The target is a histidine phosphatase family protein from a Rhodobiaceae bacterium.

Target sequence: MPKLLLMRHAKSSWDTPGLTDFDRTLNARGRSSMPRVMKALADAGLVPDHIICSTAQRARETLALALERWNADMRIDMTRAVYEADAAALLDLARDCALNDAPQVLAIIGHRPAMEDLAGMLAGPQSDQSALKRLAAKYPTAAVAVFDGSWSDLKTGGMRLERFIVPRDLPEA

Starting minibinder: MVLRSKDIIEIYRKLRAKGYPPETARGYIIIVLSLYPLLQKKDKKKFLEEAKKIAKKYGVKIKDLDEVIKKLPKLK

Co-folded model of the target and the binder:
């Protein structure tokens, strides 16, 4: 069954003078949170075979930390479209990838609010209730919304939110 | 050009085997991830600007960057 992972980049710093938002980098807490999230995904069989990643510096750094820990062959598409996207644009990117490449596990690494908005839009009636509560409460940095369903169900209310992974709930890696 | 994680991971592992610390090896990964969109658009000036910023931040040597780029799949 196909999986869609909506991953928010790890925690960044906003206090570096002279950097644009695009060029902001991860802070130490952001970097330290990634090992446990990456391990949790690997343990669950959720290492992607295709990644669509924002070109923002903090997303590039998040992906680099993931690649350091995952030992898998993945297709990687780096695109500014994710940085600029609203939920509808993210959905279009996911649909295009599904149509063209038919991945088993597709991950998008991007930003709030678009990630949160898309997750809320996709979650259908068979979604896990605990995961829905977590999604409704907060979409923290490095969190991962995990959806399953066919790629033809990639539409409003069409996917099942299987789980919502939050770094603070995970053991140290 | 299709960017594959295994090619990037191989670069990381070779740098670590040479004794580079993890953050420096990640710097090379970040340069590769940055170069992919710029090389597709053939934006040489932006490519050099980004490469220099990342190289300085992560302790990446410019001379070693050419060797890393040569190991990437050929661009079309």
């Amino acid at each position: 069954m196909p999986k869609l992972l909506l991953m928010r980049h790890a925690k960044s710093s906003w206090d570096t003078p002279g950097l644009t938002d695009f060029d902001r980098t991860l802070n130490a807490r952001g970097r330290s949170s990634m090992p446990r999230v990456m391990k949790a995904l690997a343990d669950a069989g959720l290492v992607p075979d295709h990644i669509i990643c924002s070109t923002a510096q903090r997303a590039r750094e998040t992906l680099a930390l993931a690649l350091e820990r995952w030992n898998a062959d993945m297709r990687i598409d780096m695109t500014r479209a994710v940085y600029e996207a609203d939920a509808a644009a993210l959905l279009d990117l996911a649909r295009d990838c599904a149509l063209n490449d038919a991945p088993q596990v597709l991950a998008i690494i991007g930003h709030r609010p678009a990630m949160e908005d898309l997750a809320g839009m996709l979650a259908g009636p068979q979604s896990d209730q605990s995961a829905l509560k977590r999604l409704a409460a907060k979409y923290p940095t490095a969190a991962v919304a995990v959806f399953d369903g066919s790629w033809s169900d990639l539409k409003t209310g069409g996917m099942r939110l299987e789980r919502f992974i939050v770094p603070r709930d995970l053991p140290e890696a | 050009m299709v960017l594959r994680s295994k090619d990037i991971i191989e670069i990381y592992r070779k740098l670590r085997a040479k004794g580079y610390p993890p953050e420096t090896a990640r710097g090379y990964i970040i340069i590769v991830l940055s170069l992919y969109p710029l090389l597709q658009k053939k934006d040489k000036k932006k490519f050099l600007e980004e490469a220099k910023k990342i190289a300085k931040k992560y302790g990446v040597k410019i001379k070693d960057l050419d060797e890393v780029i040569k190991k990437l799949p050929k661009l079309k």

All structures and binding outcomes here are computer predictions, not measurements.

Problem: Binder L3 lies against target I76, their backbones hydrogen-bonded, while binder S34 in helix 2 hydrogen-bonds to target R60. Do L3P and S34L leave the target more firmly bound in the model?

Solution: No, far less firmly, so the starting design remains the running best. The binder docks differently, with P3 grazing target M78 and L34 meeting target R60, E61 and A64. Proline lacks a backbone NH and may break the pairing, though either substitution could be responsible.

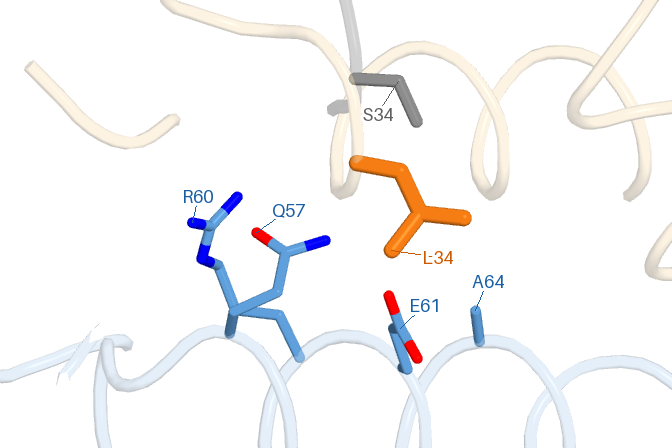
S34L near target Q57, R60, E61 and A64 (blue), old side chain gray and new orange, with the old binder overlaid on the new pose. In every panel, a dashed line is a polar contact in that particular model; the text goes by what most predictions agree on, which may be fewer bonds.

Problem: In binder helix 2, I29 touches target A64 and Y36 touches target M78. Is predicted binding better after I29A and Y36F?

Solution: No, it's much worse. Neither new residue keeps a stable contact. Alanine is probably too short to reach, but the lost tyrosine hydroxyl may also matter.

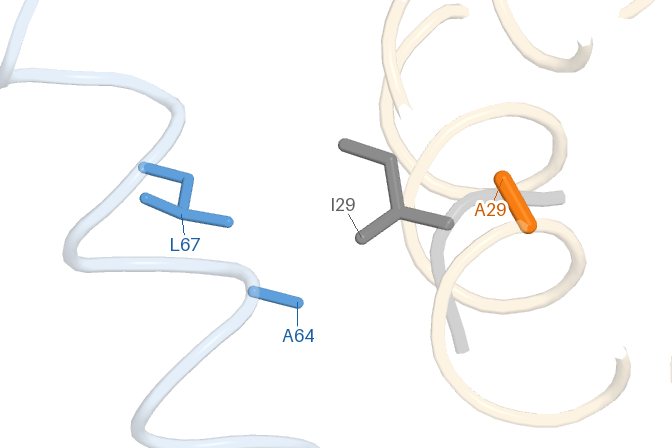
I29A beside target A64 and L67.

Problem: S5, in binder helix 1, hydrogen-bonds to the backbone of target A72 and M74. In the model, does S5A tighten or loosen the complex?

Solution: It tightens the complex, and this variant becomes the running best. A5 keeps the backbone pairing with target M74 and adds packing and a backbone hydrogen bond to target D73. Binder K6 also bonds to that aspartate, and binder I9 reaches target N71. A small, helix-favoring methyl group may seat this end more snugly against the target loop.

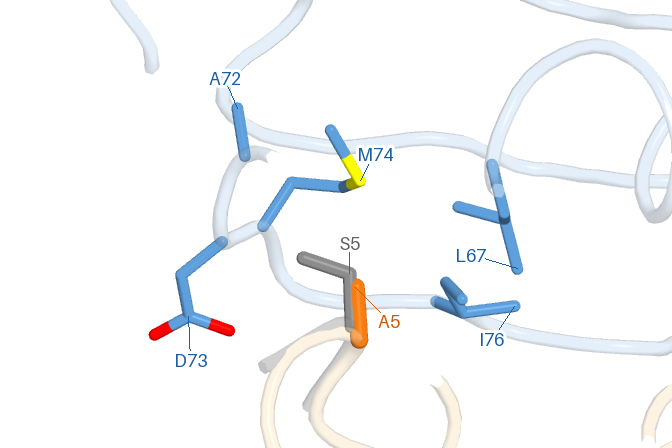
S5A among target L67, A72, D73, M74 and I76.

Problem: Binder R13 in helix 1 hydrogen-bonds to target N71. Binder R26 in helix 2 lies across target A64, L65 and E68, forming a salt bridge with the last. Is R13Y with R26V a predicted upgrade for binding?

Solution: No, it's a downgrade. Tyrosine still bonds to target N71 and valine touches the same three residues, but the salt bridge is gone. That loss is a plausible cause, although this variant does not isolate it.

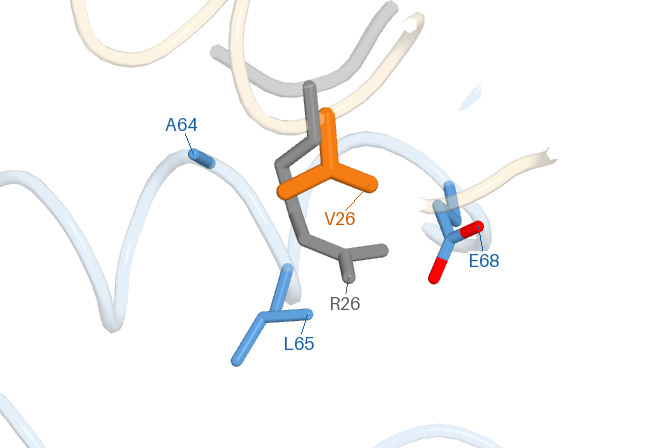
R26V facing target A64, L65 and E68.

Problem: Binder R13 bonds to target N71, and L33 in helix 2 nestles against target R60, L63 and M78. Would you expect R13E and L33V to hold the target more firmly?

Solution: The predicted hold is far weaker. E13 has no lasting contact, V33 reaches only target M78, and binder K57 and Y58 lose their bonds to target D23. Valine probably underfills the site, and glutamate may be unwelcome near an acidic stretch of the target.

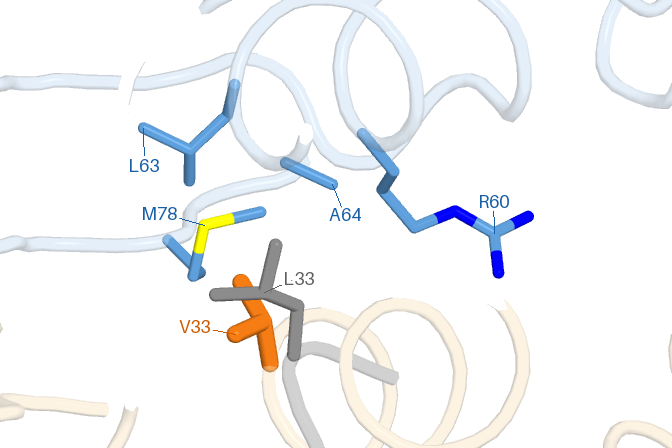
L33V with target R60, L63, A64 and M78.

Problem: I9, in binder helix 1, rests against target N71 and A72. Is computed binding better after I9V, or not?

Solution: Not better; it's about the same, and isoleucine stays. Valine touches target L67 instead, perhaps trading one small contact for another.

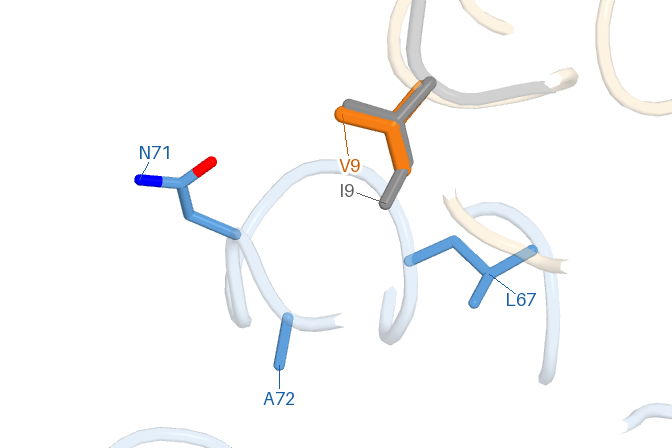
I9V near target L67, N71 and A72.

Problem: K57, in binder helix 3, forms a salt bridge with target D23. Does K57H tighten or loosen the modelled complex?

Solution: Neither appreciably, so lysine stays. Histidine leans on target T25, while binder E50 forms a salt bridge with target R60 but approaches the like-charged target D23. The original bridge seems dispensable, or its loss is offset.

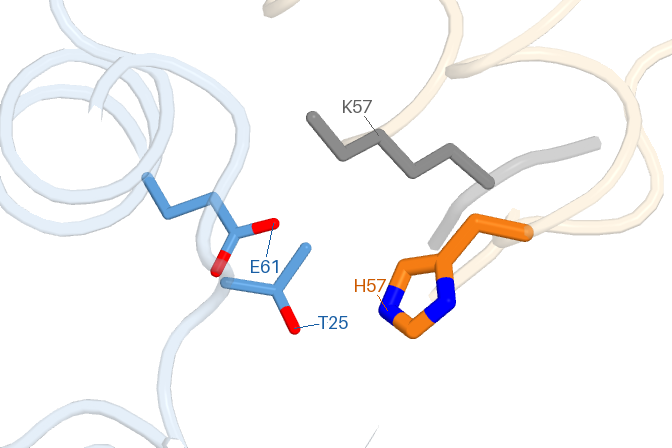
K57H with target T25 and E61, the old binder overlaid on the new pose.

Problem: Binder L33 contacts target R60, L63 and M78. Is L33G an upgrade over the running best for predicted binding?

Solution: No, it's a downgrade. Glycine only brushes target R60 and M78. Leucine's nonpolar bulk probably fills this site, and glycine may also destabilize the helix.

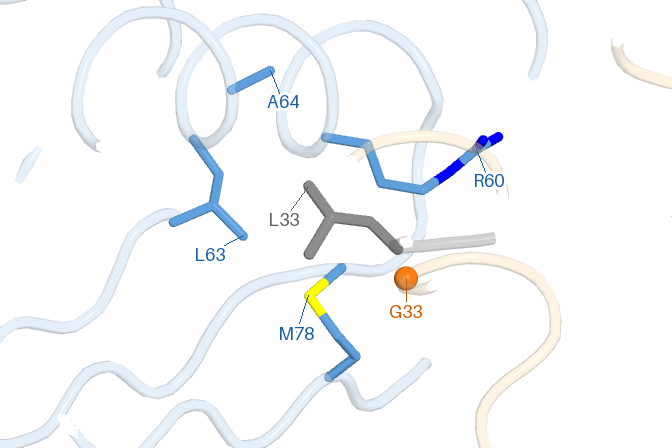
L33G opposite target R60, L63, A64 and M78.

Problem: In binder helix 1, I8 lightly contacts target L67 and I76, and I9 meets target N71 and A72. Do I8K and I9T give a firmer predicted hold?

Solution: No, a much weaker one. Both new residues skim target L67, with threonine also grazing target W70, and binder R4, A5 and K57 lose packing contacts. Since valine is tolerated at position 9, added polarity beside a greasy patch seems likelier than size to be the trouble.

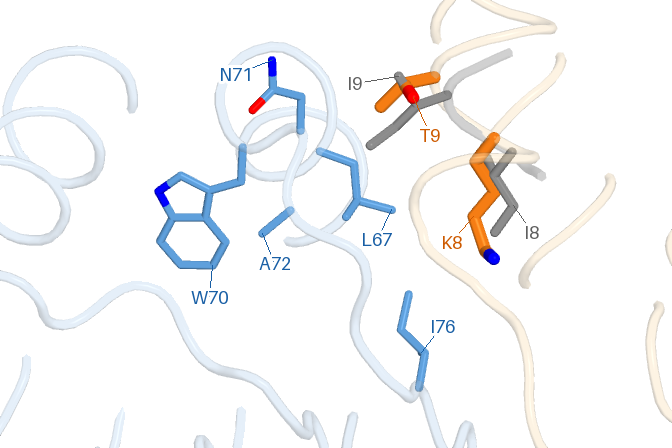
I8K and I9T amid target L67, W70, N71, A72 and I76.

Problem: In the binder's opening loop, L3 pairs with target I76, while R4 lies on target R75 and forms a salt bridge with target D73. Is modelled binding better after L3K and R4G?

Solution: No, it's far worse. The binder shifts, both positions disengage, and its neighboring V2 and A5 lose contacts too. A new charge followed by a flexible glycine may keep the loop from lying along the target strand.

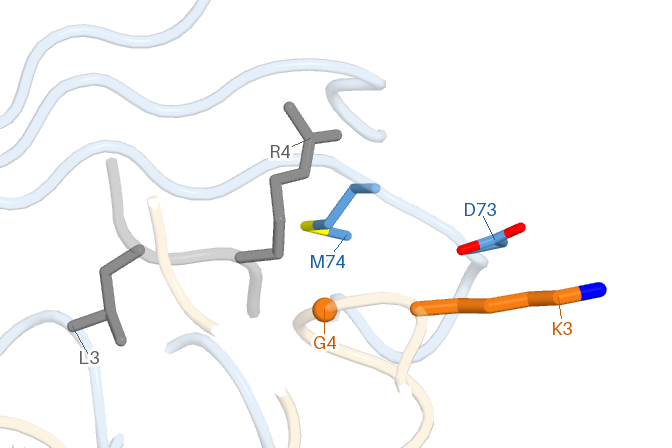
L3K and R4G near target D73 and M74, the old binder overlaid on the new pose.

Problem: Y58, in binder helix 3, hydrogen-bonds to target D23 and R60 and sits against target D23, T25 and Q57. In the model, does Y58F tighten or loosen the complex?

Solution: Neither; it is essentially unchanged, and tyrosine stays. Phenylalanine keeps all three packing partners without the hydrogen bonds, suggesting that the hydroxyl adds little.

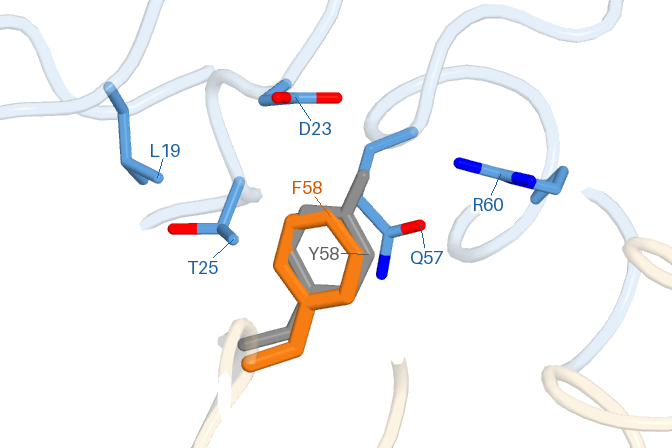
Y58F among target L19, D23, T25, Q57 and R60.

Problem: Binder L3 packs and pairs with target I76, and binder Y58 covers target D23, T25 and Q57. Is L3H with Y58Q a predicted upgrade?

Solution: No, it's a downgrade. Histidine keeps the backbone pairing but loses the packing, and glutamine finds no steady partner. New backbone bonds from binder M1 to target D77 and M78 do not make up the difference. Losing the ring at position 58 may be costly, though the two effects cannot be separated.

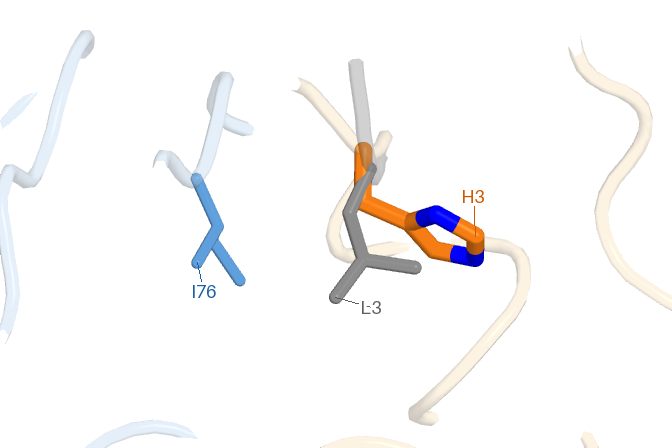
L3H beside target I76.

Problem: Binder R13 hydrogen-bonds to target N71. Does R13Q leave the target more firmly bound in the model than the running best does?

Solution: No, about as firmly, and arginine stays. Glutamine also bonds to target N71, so a positive charge appears unnecessary here.

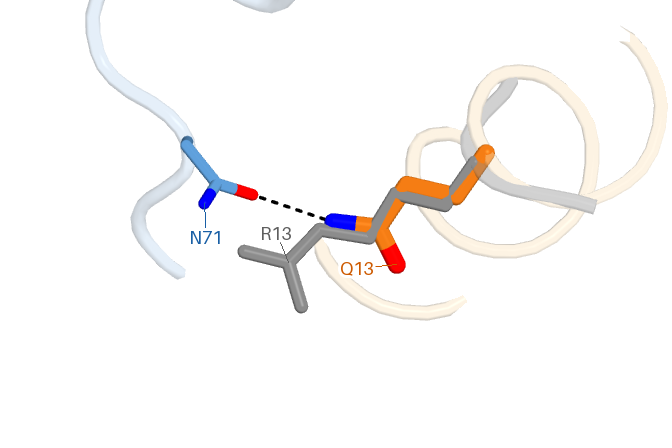
R13Q beside target N71.

Problem: Binder R13 and R26 make polar contacts with target N71 and E68, respectively. Is predicted binding better after R13V and R26M, or not?

Solution: It's much worse. Valine makes no consistent contact, methionine touches only target A64, and binder A5 and K6 lose their backbone bonds to target D73. Both variants that replace R26 lose its salt bridge and fare poorly, which suggests that it matters, but both also alter position 13.

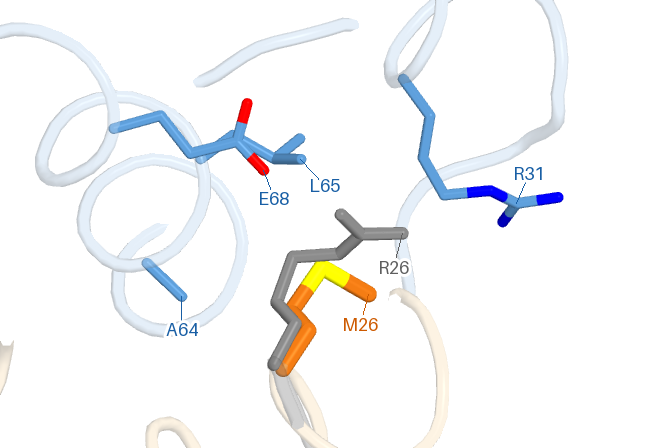
R26M with target R31, A64, L65 and E68.

Problem: Binder R4 pairs its charge with target D73 and lies along target R75. Does R4F tighten or loosen the computed complex?

Solution: Neither to any clear degree, so arginine stays. Phenylalanine gives up the salt bridge but still covers target R75. Packing may count for more than charge here, consistent with the poor showing of the variant carrying glycine at this position.

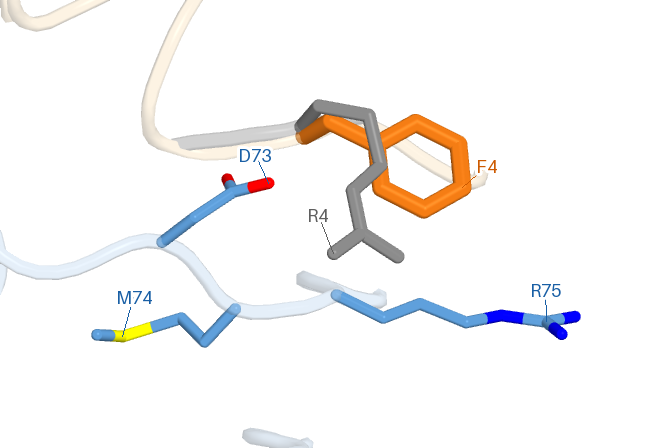
R4F near target D73, M74 and R75.

Problem: V2, in the binder's opening loop, touches target R75, and binder S34 both touches and hydrogen-bonds to target R60. Is V2P with S34A an upgrade for predicted binding?

Solution: Yes, and both substitutions join S5A in the running best. Proline contacts target D77 as well as R75, while alanine stays against target R60 without the hydrogen bond. Proline may stiffen the loop and alanine may steady helix 2, but neither can be credited alone.

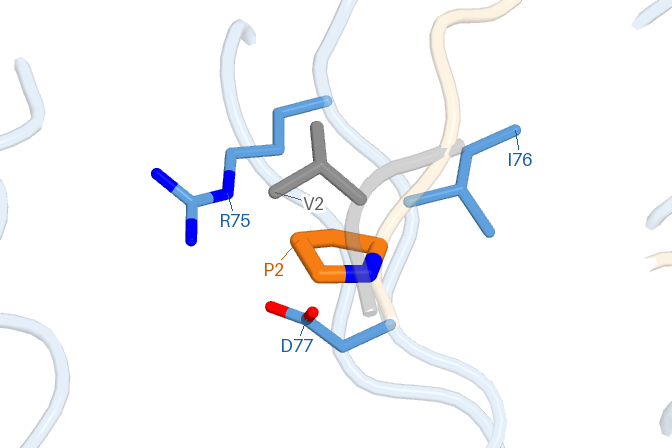
V2P alongside target R75, I76 and D77.

Problem: I31, in binder helix 2, has no stable target contact. Binder K57 now touches target L19 and D23, forming a salt bridge with the latter. Do I31V and K57M make the predicted hold firmer?

Solution: No, it is less firm. Valine also stays clear of the target, and methionine only grazes target L19, D23, T25 and Q57. Binder Y36 loses target M78, and binder Y58 loses target D23. The missing lysine is an uncertain culprit, given that K57H is tolerated.

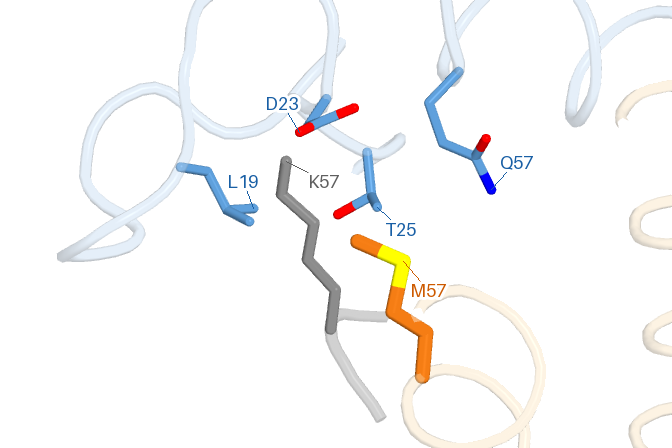
K57M near target L19, D23, T25 and Q57, the old binder overlaid on the new pose.

Problem: Binder I31 makes no lasting contact with the target. Is modelled binding better after I31V alone?

Solution: No, it's worse, so this substitution could account for the previous result. Valine's own contacts explain nothing, but binder Y36 again leaves target M78, and binder K57 and Y58 lose their bonds to target D23. Isoleucine may support the internal packing that positions helices 2 and 3.

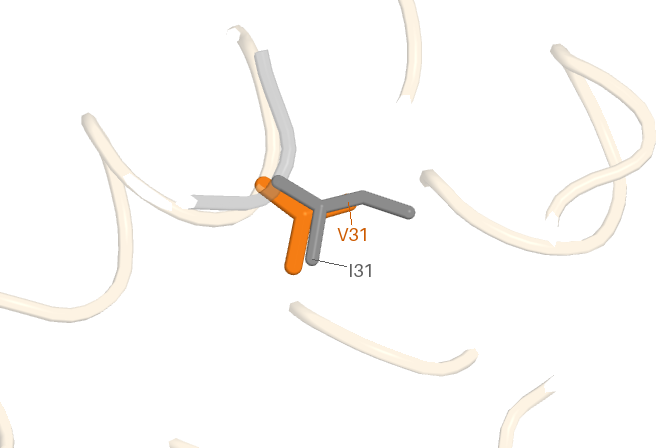
I31V, with no target residue near enough to draw.

The best design overall carries V2P, S5A and S34A. Its interface is modelled with confidence, and it is predicted to bind far better than the starting design.

Final sequence: MPLRAKDIIEIYRKLRAKGYPPETARGYIIIVLALYPLLQKKDKKKFLEEAKKIAKKYGVKIKDLDEVIKKLPKLK

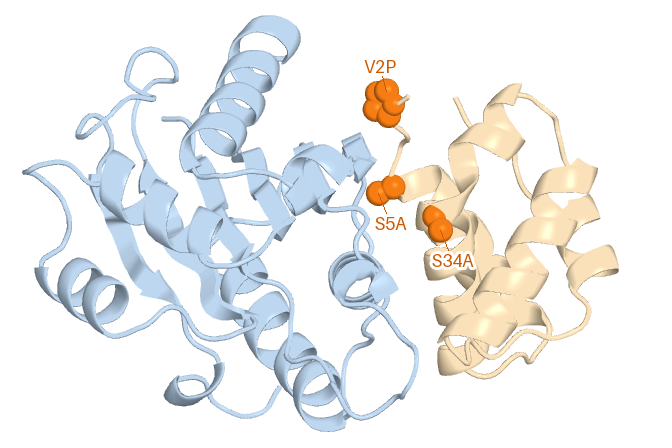
The final complex, target pale blue and binder pale orange, with the side chains changed by V2P, S5A and S34A as orange spheres.

The predictions favor a binder whose opening residues follow the target from D73 to D77, with binder positions 3 and 5 pairing backbone to backbone with target I76 and M74. They favor leucine at 3, a large side chain such as arginine or phenylalanine at 4, and alanine at 5. Proline at 2 and alanine at 34 are favored as a pair.

Against the target helix from R60 to E68 and its neighbors through M78, the predictions favor nonpolar binder side chains at 8, 9, 29 and 33, with tyrosine at 36. Arginine at 26, opposite target E68, and an aromatic ring at 58, near target D23, T25 and Q57, also appear useful. Of these, leucine at 33 has the most direct support, while the rest depend largely on paired substitutions. Binder Y12 and I30 also contact the target helix but are untested.

The binder's positive charges at 4, 13 and 57 and its hydroxyl at 58 each appear replaceable. The predictions argue against disrupting the opening loop's pairing, putting polar groups beside target L67, shrinking the nonpolar residues of helix 2 that meet the target, or trimming binder I31, which matters even without a steady contact of its own.